# Designing a Minibinder Against a RelE/ParE Family Toxin

The target is a bacterial type II toxin-antitoxin system toxin of the RelE/ParE family.

Target sequence: MSLAIQKAEFFKQDYATRFAWYVDEAGPEVARRFQAVLDKSLNKLATRPDLGRPRHFRNPRLQGLRSLPVERPFNKLLIFYRADTELLHAVRLIHGARDLPRRLAEPPATE

Starting binder sequence: DEEEEEDLEELEEEELDRAAREIAAAARRRPESWEDFRRAIREMMASTKNPRIARYFEGFLRWLDDR

Every structure and outcome below was computed, not measured, so experiments might show different effects on binding from the ones predicted here.

## Asparagine in place of Asp17, glycine in place of Glu32

The predicted consequence of Asn17 and Gly32 for complex formation with the target was a gain, and both became part of the parent sequence. In the binder's first helix, Asp17 had lain against the target's Pro28 and formed a salt bridge with its Arg32. Asn17 kept the Pro28 contact and hydrogen-bonded to Arg32 instead. Losing a negative charge near the target's Glu29 may have helped. Residue 32, in a loop, had no lasting contact before or after.

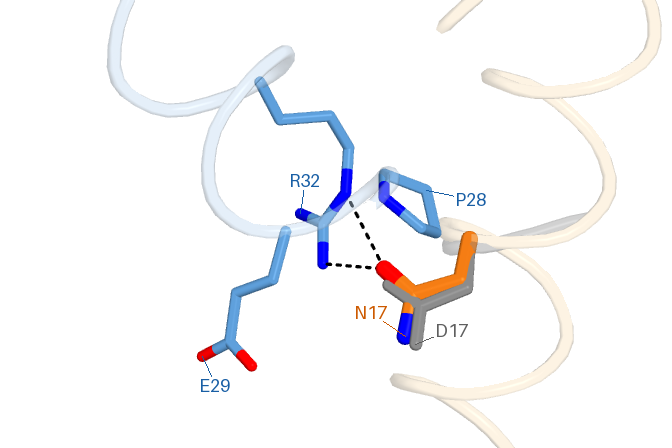
Asparagine in place of the binder's Asp17, near target residues Pro28, Glu29 and Arg32 (old side chain gray, new one orange, target residues blue). The close-ups each come from a single predicted structure, whose polar contacts are dashed; the description keeps to bonds found in a majority of the models.

## Glutamine in place of Leu16, phenylalanine in place of Arg21, isoleucine in place of Leu64

The variant with Gln16, Phe21 and Ile64 was modelled as associating less readily than the parent sequence, which was kept. Gln16 gained a hydrogen bond to the target's Arg32, and Phe21 reached Val23 as well as Pro28. In the third helix, Ile64 touched Lys12 and Tyr15 but lost the backbone hydrogen bond that Leu64 had made to Lys12. With gains and losses mixed, the contacts do not single out a cause.

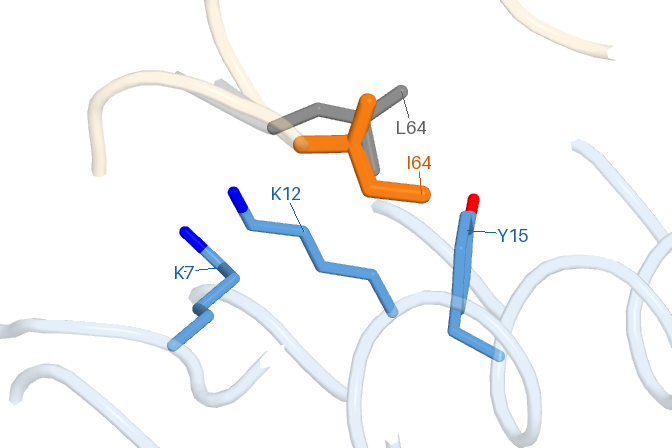
Isoleucine in place of the binder's Leu64, with target residues Lys7, Lys12 and Tyr15.

## Glutamate in place of Arg21, phenylalanine in place of Tyr56

In comparison to the parent sequence, the binder carrying Glu21 and Phe56 showed a predicted loss of affinity, and neither mutation was kept. Glu21 still met the target's Pro28 and added Val23. Phe56, in the third helix, stayed against Arg32, as Tyr56 had. Phenylalanine lacks tyrosine's polar hydroxyl, which may matter here. Elsewhere, the binder's Asp66 lost its contacts with the target's Lys7.

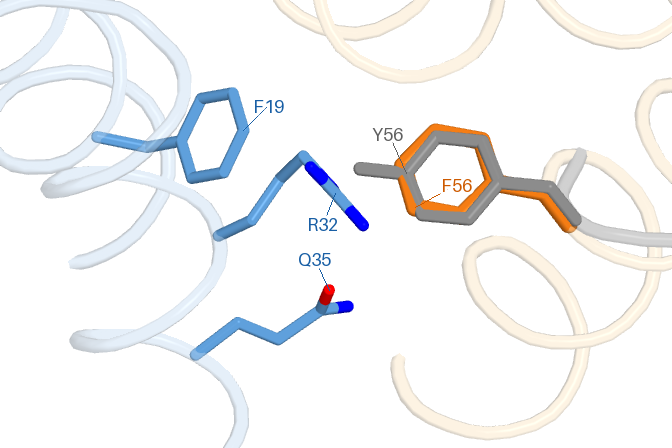
Phenylalanine in place of the binder's Tyr56, with target residues Phe19, Arg32 and Gln35.

## Glutamate in place of Arg21, isoleucine in place of Ala26, alanine in place of Leu64

Here is what Glu21, Ile26 and Ala64 were predicted to do to this binder together: they raised its affinity, and all three joined the parent sequence. Glu21 kept the contact with the target's Pro28, while residue 26 had no lasting contact either way. Ala64 touched Lys12 but gave up Leu64's backbone hydrogen bond to it and its contact with Tyr15. The binder's neighboring Asp65 now formed a salt bridge with Lys12, an attraction of opposite charges that may have offset those losses. Asp66 again lost its Lys7 contacts, so that loss alone need not sink a design.

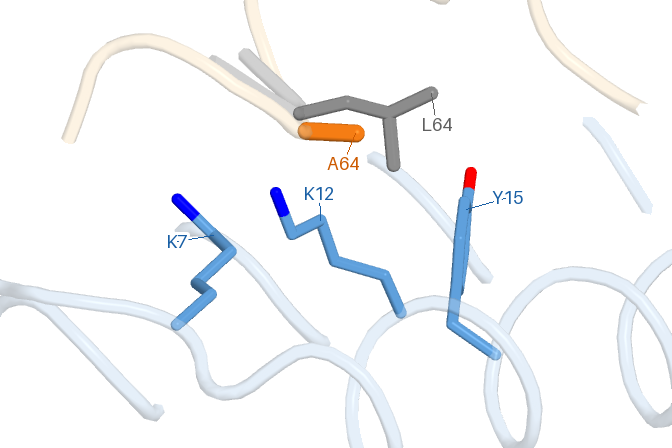
Alanine in place of the binder's Leu64, with target residues Lys7, Lys12 and Tyr15.

## Proline in place of Ala20, lysine in place of Arg67

The predicted consequence of Pro20 and Lys67 for complex formation was a loss, so the parent sequence stood. Ala20 sits within the first helix, and Pro20 met the same target residues: Phe19, Pro28 and Arg32. The likelier problem is the helix itself, since proline cannot supply the usual backbone hydrogen bond. Arg67, at the chain's end, had only brushed Ile5 and Gln6, and Lys67 held neither.

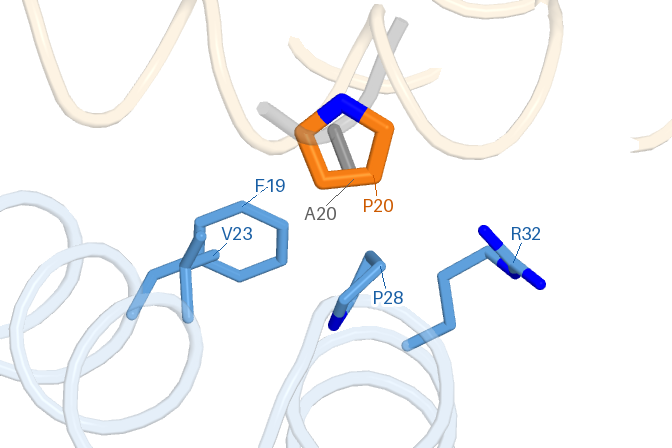
Proline in place of the binder's Ala20, with target residues Phe19, Val23, Pro28 and Arg32.

## Tryptophan in place of Glu13, tyrosine in place of Leu16

The variant with Trp13 and Tyr16 was expected to associate less readily than the parent sequence, and was dropped. Glu13, in the first helix, had formed a salt bridge with the target's Arg32, whereas Trp13 lay against Glu29. Tyr16 kept Leu16's contact with Arg32. Losing the charge pairing at position 13 is a plausible reason, though the two mutations were not separated.

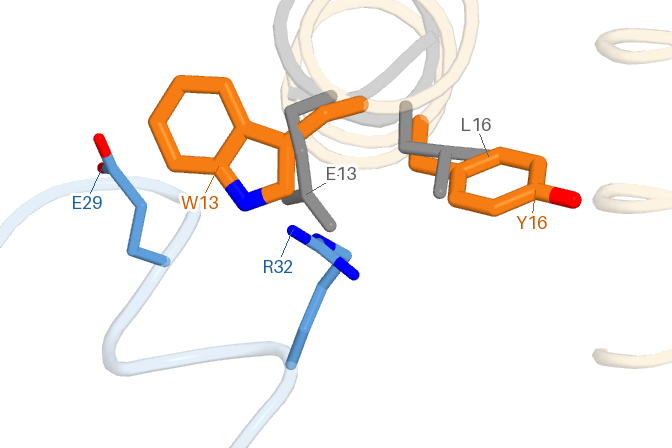
Tryptophan in place of the binder's Glu13 and tyrosine in place of Leu16, with target residues Glu29 and Arg32.

## Histidine in place of Arg30, isoleucine in place of Arg52

In comparison to the parent sequence, the binder carrying His30 and Ile52 showed a predicted gain in affinity, and both mutations were carried forward. Arg30, in the loop after the first helix, had touched the target's Glu111, but His30 held no lasting contact. Residue 52, in the third helix, had none before or after. The contacts do not explain this gain.

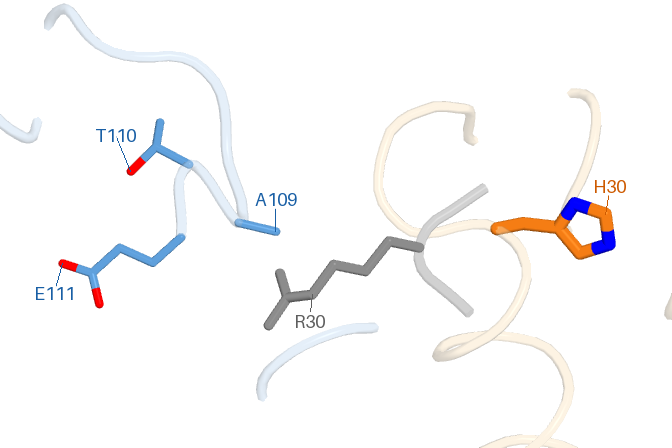
Histidine in place of the binder's Arg30, with target residues Ala109, Thr110 and Glu111.

## Leucine in place of Arg42, glutamate in place of Ser47

Here is what Leu42 and Glu47 were predicted to do to this binder: they left its affinity about the same, and the parent sequence was retained. Both positions lie in the second helix, and neither met the target before or after. That distance probably explains the small effect.

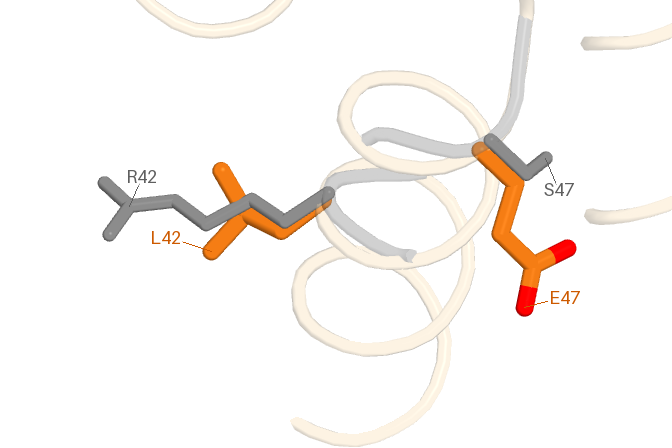
Leucine in place of the binder's Arg42 and glutamate in place of Ser47, with no target residue close enough to be drawn.

## Lysine in place of Trp63, aspartate in place of Ala64

The predicted consequence of Lys63 and Asp64 for complex formation was a large loss, and the parent sequence stayed. Trp63, in the third helix, had covered the target's Lys7, Tyr15, Leu38, Asp39 and Leu42. Lys63 kept the backbone hydrogen bond to Lys7 and formed a salt bridge with Asp39, but lost contact with Tyr15, Leu38 and Leu42. Lysine probably could not replace tryptophan's broad aromatic surface. Asp64 touched Lys12, and its own share of the loss is unknown.

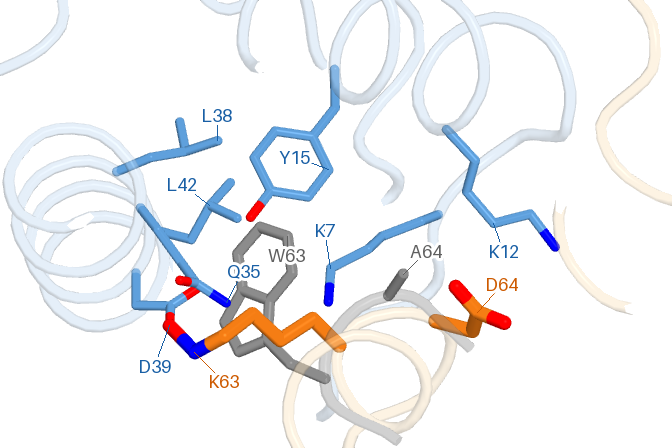
Lysine in place of the binder's Trp63 and aspartate in place of Ala64, with target residues Lys7, Lys12, Tyr15, Gln35, Leu38, Asp39 and Leu42.

## Alanine in place of Leu16, threonine in place of Asn17, glutamate in place of Asp65

The variant with Ala16, Thr17 and Glu65 was modelled as associating less readily than the parent sequence, and was set aside. Ala16 still touched the target's Arg32. Thr17 kept Pro28 but lost Asn17's hydrogen bonds to Glu29 and Arg32, while Glu65 lost Asp65's salt bridge with Lys12. Fewer polar and charged pairings may account for the result, but no single mutation can be blamed.

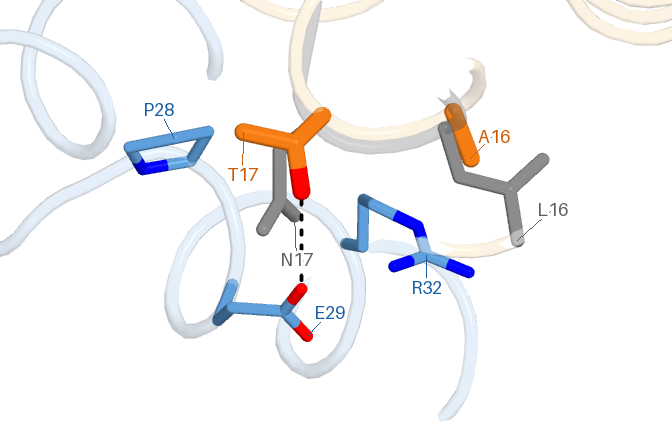
Threonine in place of the binder's Asn17 and alanine in place of Leu16, with target residues Pro28, Glu29 and Arg32.

## Aspartate in place of Glu21, proline in place of Ala64

In comparison to the parent sequence, the binder carrying Asp21 and Pro64 showed a large predicted loss of affinity, and neither mutation was kept. Asp21 held the contact with the target's Pro28. Pro64 even gained contact with Lys12 and Tyr15, so missing contacts at these sites are not the answer. Proline may instead have disturbed the third helix, right beside Trp63.

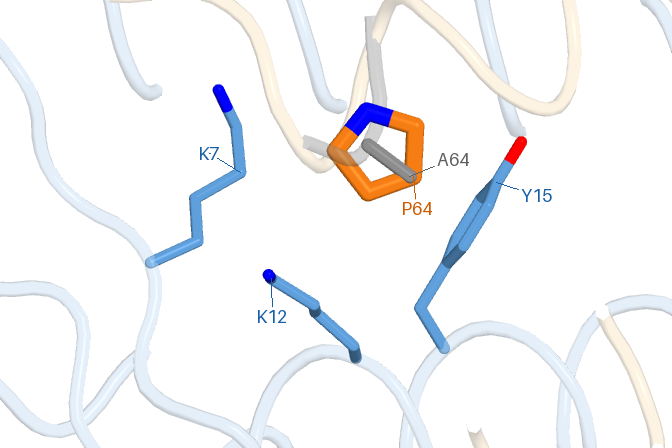
Proline in place of the binder's Ala64, with target residues Lys7, Lys12 and Tyr15.

## Leucine in place of Asn17, glutamate in place of Ala27

Here is what Leu17 and Glu27 were predicted to do to this binder: they lowered its affinity, and the parent sequence was retained. Leu17 still touched the target's Pro28 and Glu29, but its nonpolar side chain could not replace Asn17's hydrogen bonds, a likely handicap. Glu27, also in the first helix, gained hydrogen bonds to Gln13 and Thr17 of the target. Meanwhile the binder's Glu13 lost its salt bridge with Arg32.

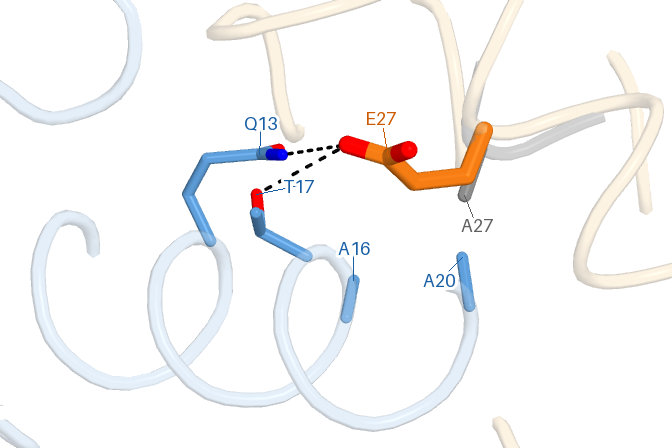
Glutamate in place of the binder's Ala27, with target residues Gln13, Ala16, Thr17 and Ala20.

## Valine in place of Thr48, methionine in place of Arg67

The predicted consequence of Val48 and Met67 for complex formation was a gain, and both entered the parent sequence. Each lies in a loop, without lasting target contact before or after. Elsewhere, the binder's Trp63 reached the target's Gln35 and Asp66 paired with Lys7, while Asn17 lost its hydrogen bond to Glu29. How the mutations might have caused these shifts is unclear.

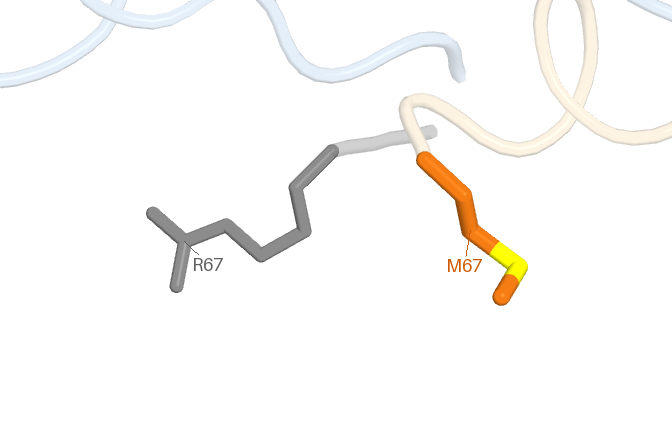
Methionine in place of the binder's Arg67, with the old binder laid onto the new pose and no target residue close enough to be drawn.

## Lysine in place of Leu11, glutamate in place of Ser47

The variant with Lys11 and Glu47 was expected to associate about as readily as the parent sequence, which stayed unchanged. Residue 11 is in the first helix and residue 47 in the second. Neither touched the target in either version, which probably explains the lack of effect.

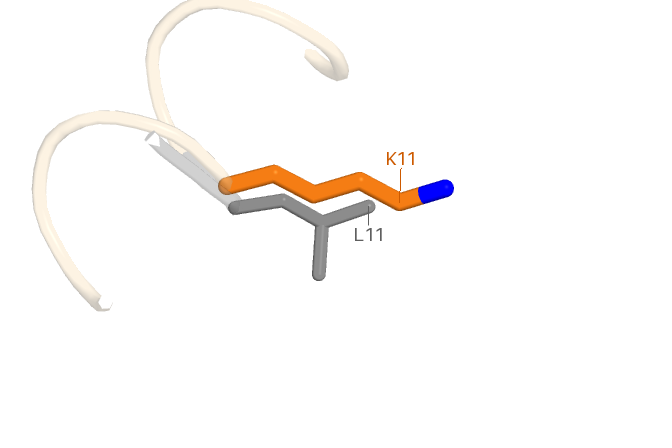
Lysine in place of the binder's Leu11, with no target residue close enough to be drawn.

## Glycine in place of Ala27, leucine in place of Pro31, glycine in place of Ala64

In comparison to the parent sequence, the binder carrying Gly27, Leu31 and Gly64 showed a large predicted loss of affinity, and was rejected. Ala27 and Ala64 had made only light contact with the target, as had Pro31 in its loop. The binder's Trp63, however, lost contact with the target's Gln35 and Leu42. Glycine makes helices more flexible, so two of them may have loosened the binder's shape.

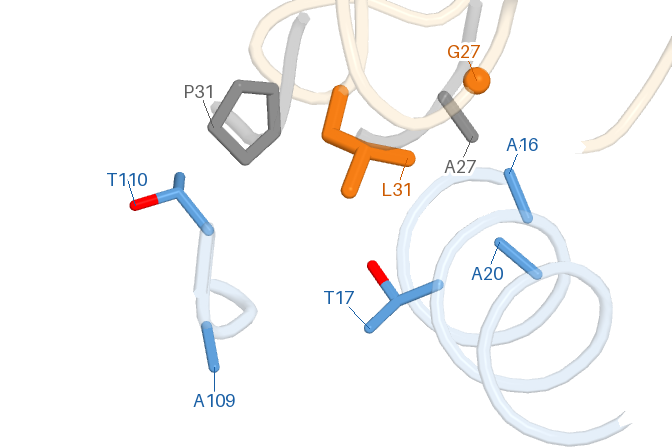
Leucine in place of the binder's Pro31 and glycine in place of Ala27, with target residues Ala16, Thr17, Ala20, Ala109 and Thr110.

## Lysine in place of Glu14, serine in place of Leu16

Here is what Lys14 and Ser16 were predicted to do to this binder: they kept its affinity about the same, and the parent sequence was retained. Residue 14 made no lasting contact either way. Ser16 still touched the target's Arg32 despite being smaller and more polar than Leu16, which may be why little changed.

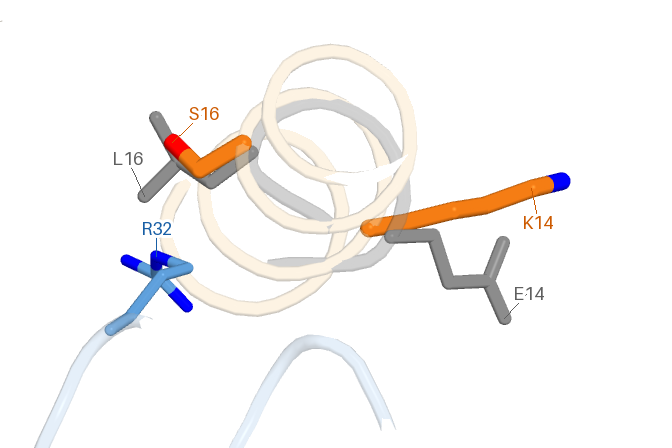
Serine in place of the binder's Leu16 and lysine in place of Glu14, with target residue Arg32.

## Aspartate in place of Leu16, tyrosine in place of Trp63

The predicted consequence of Asp16 and Tyr63 for complex formation was a large loss, so neither was kept. Asp16 gained a salt bridge with the target's Arg32. Tyr63 kept the backbone hydrogen bond to Lys7 and contacts with Tyr15, Gln35 and Asp39, but no longer touched Leu38 or Leu42. Tyrosine's smaller aromatic side chain probably filled this site less well.

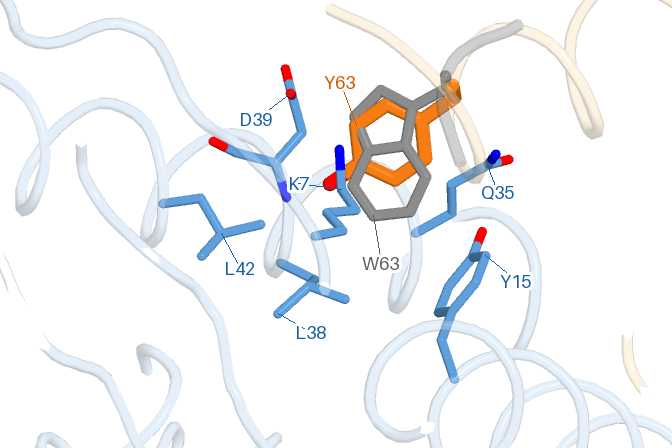
Tyrosine in place of the binder's Trp63, with target residues Lys7, Tyr15, Gln35, Leu38, Asp39 and Leu42.

## Tyrosine in place of Arg38, arginine in place of Tyr56, glutamine in place of Ala64

The variant with Tyr38, Arg56 and Gln64 was modelled as associating far less readily than the parent sequence, and was dropped. The model could not place it reliably on the target, so its new contacts cannot be read. In the parent sequence, Tyr56 had rested against the target's Arg32. Arginine there would bring two positive charges together, one possible reason for the loss.

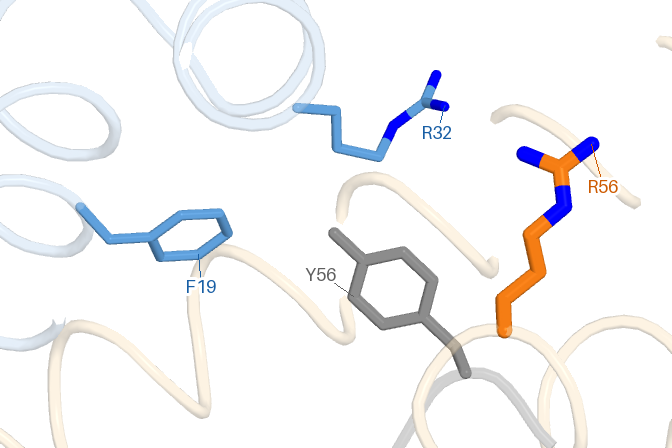
Arginine in place of the binder's Tyr56, with the variant laid onto the earlier design's pose beside target residues Phe19 and Arg32.

## The final design

The best design overall was the one that gained Val48 and Met67. It was predicted to bind far better than the starting design, and its modelled interface was confident.

Final binder sequence: DEEEEEDLEELEEEELNRAAEEIAAIARRHPGSWEDFRRAIREMMASVKNPIIARYFEGFLRWADDM

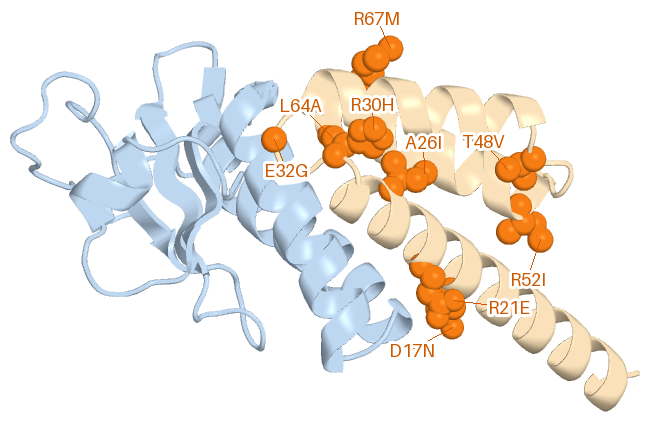
The whole final complex, with the target in pale blue, the binder in pale orange and the side chains that differ from the start as orange spheres.

## What this target wants from a binder

The predictions favor a large aromatic anchor at binder position 63, where tryptophan spans the target's Lys7, Tyr15, Leu38, Asp39 and Leu42. Lysine and tyrosine there both came with large losses, though always alongside other mutations. Next door, position 64 appears to favor alanine: aspartate, proline, glycine and glutamine all appeared in much weaker variants, again never alone.

Around the target's Arg32, the predictions favor Glu13 for its charge, Asn17 for its hydrogen bonding and Tyr56 for a polar aromatic side chain. Position 16 is less clear. Serine was tolerated, yet other replacements appeared in weaker combinations. Negative side chains at positions 65 and 66 suit the target's Lys12 and Lys7, and Arg28 suits its Asp24.

It seems wise to avoid proline within the helices, extra glycine in them, and positive charge facing Arg32. Positions 11, 14, 42 and 47, away from the target, tolerated the changes tried. Yet some predicted gains came with mutations that touched nothing, so contacts alone do not tell the whole story.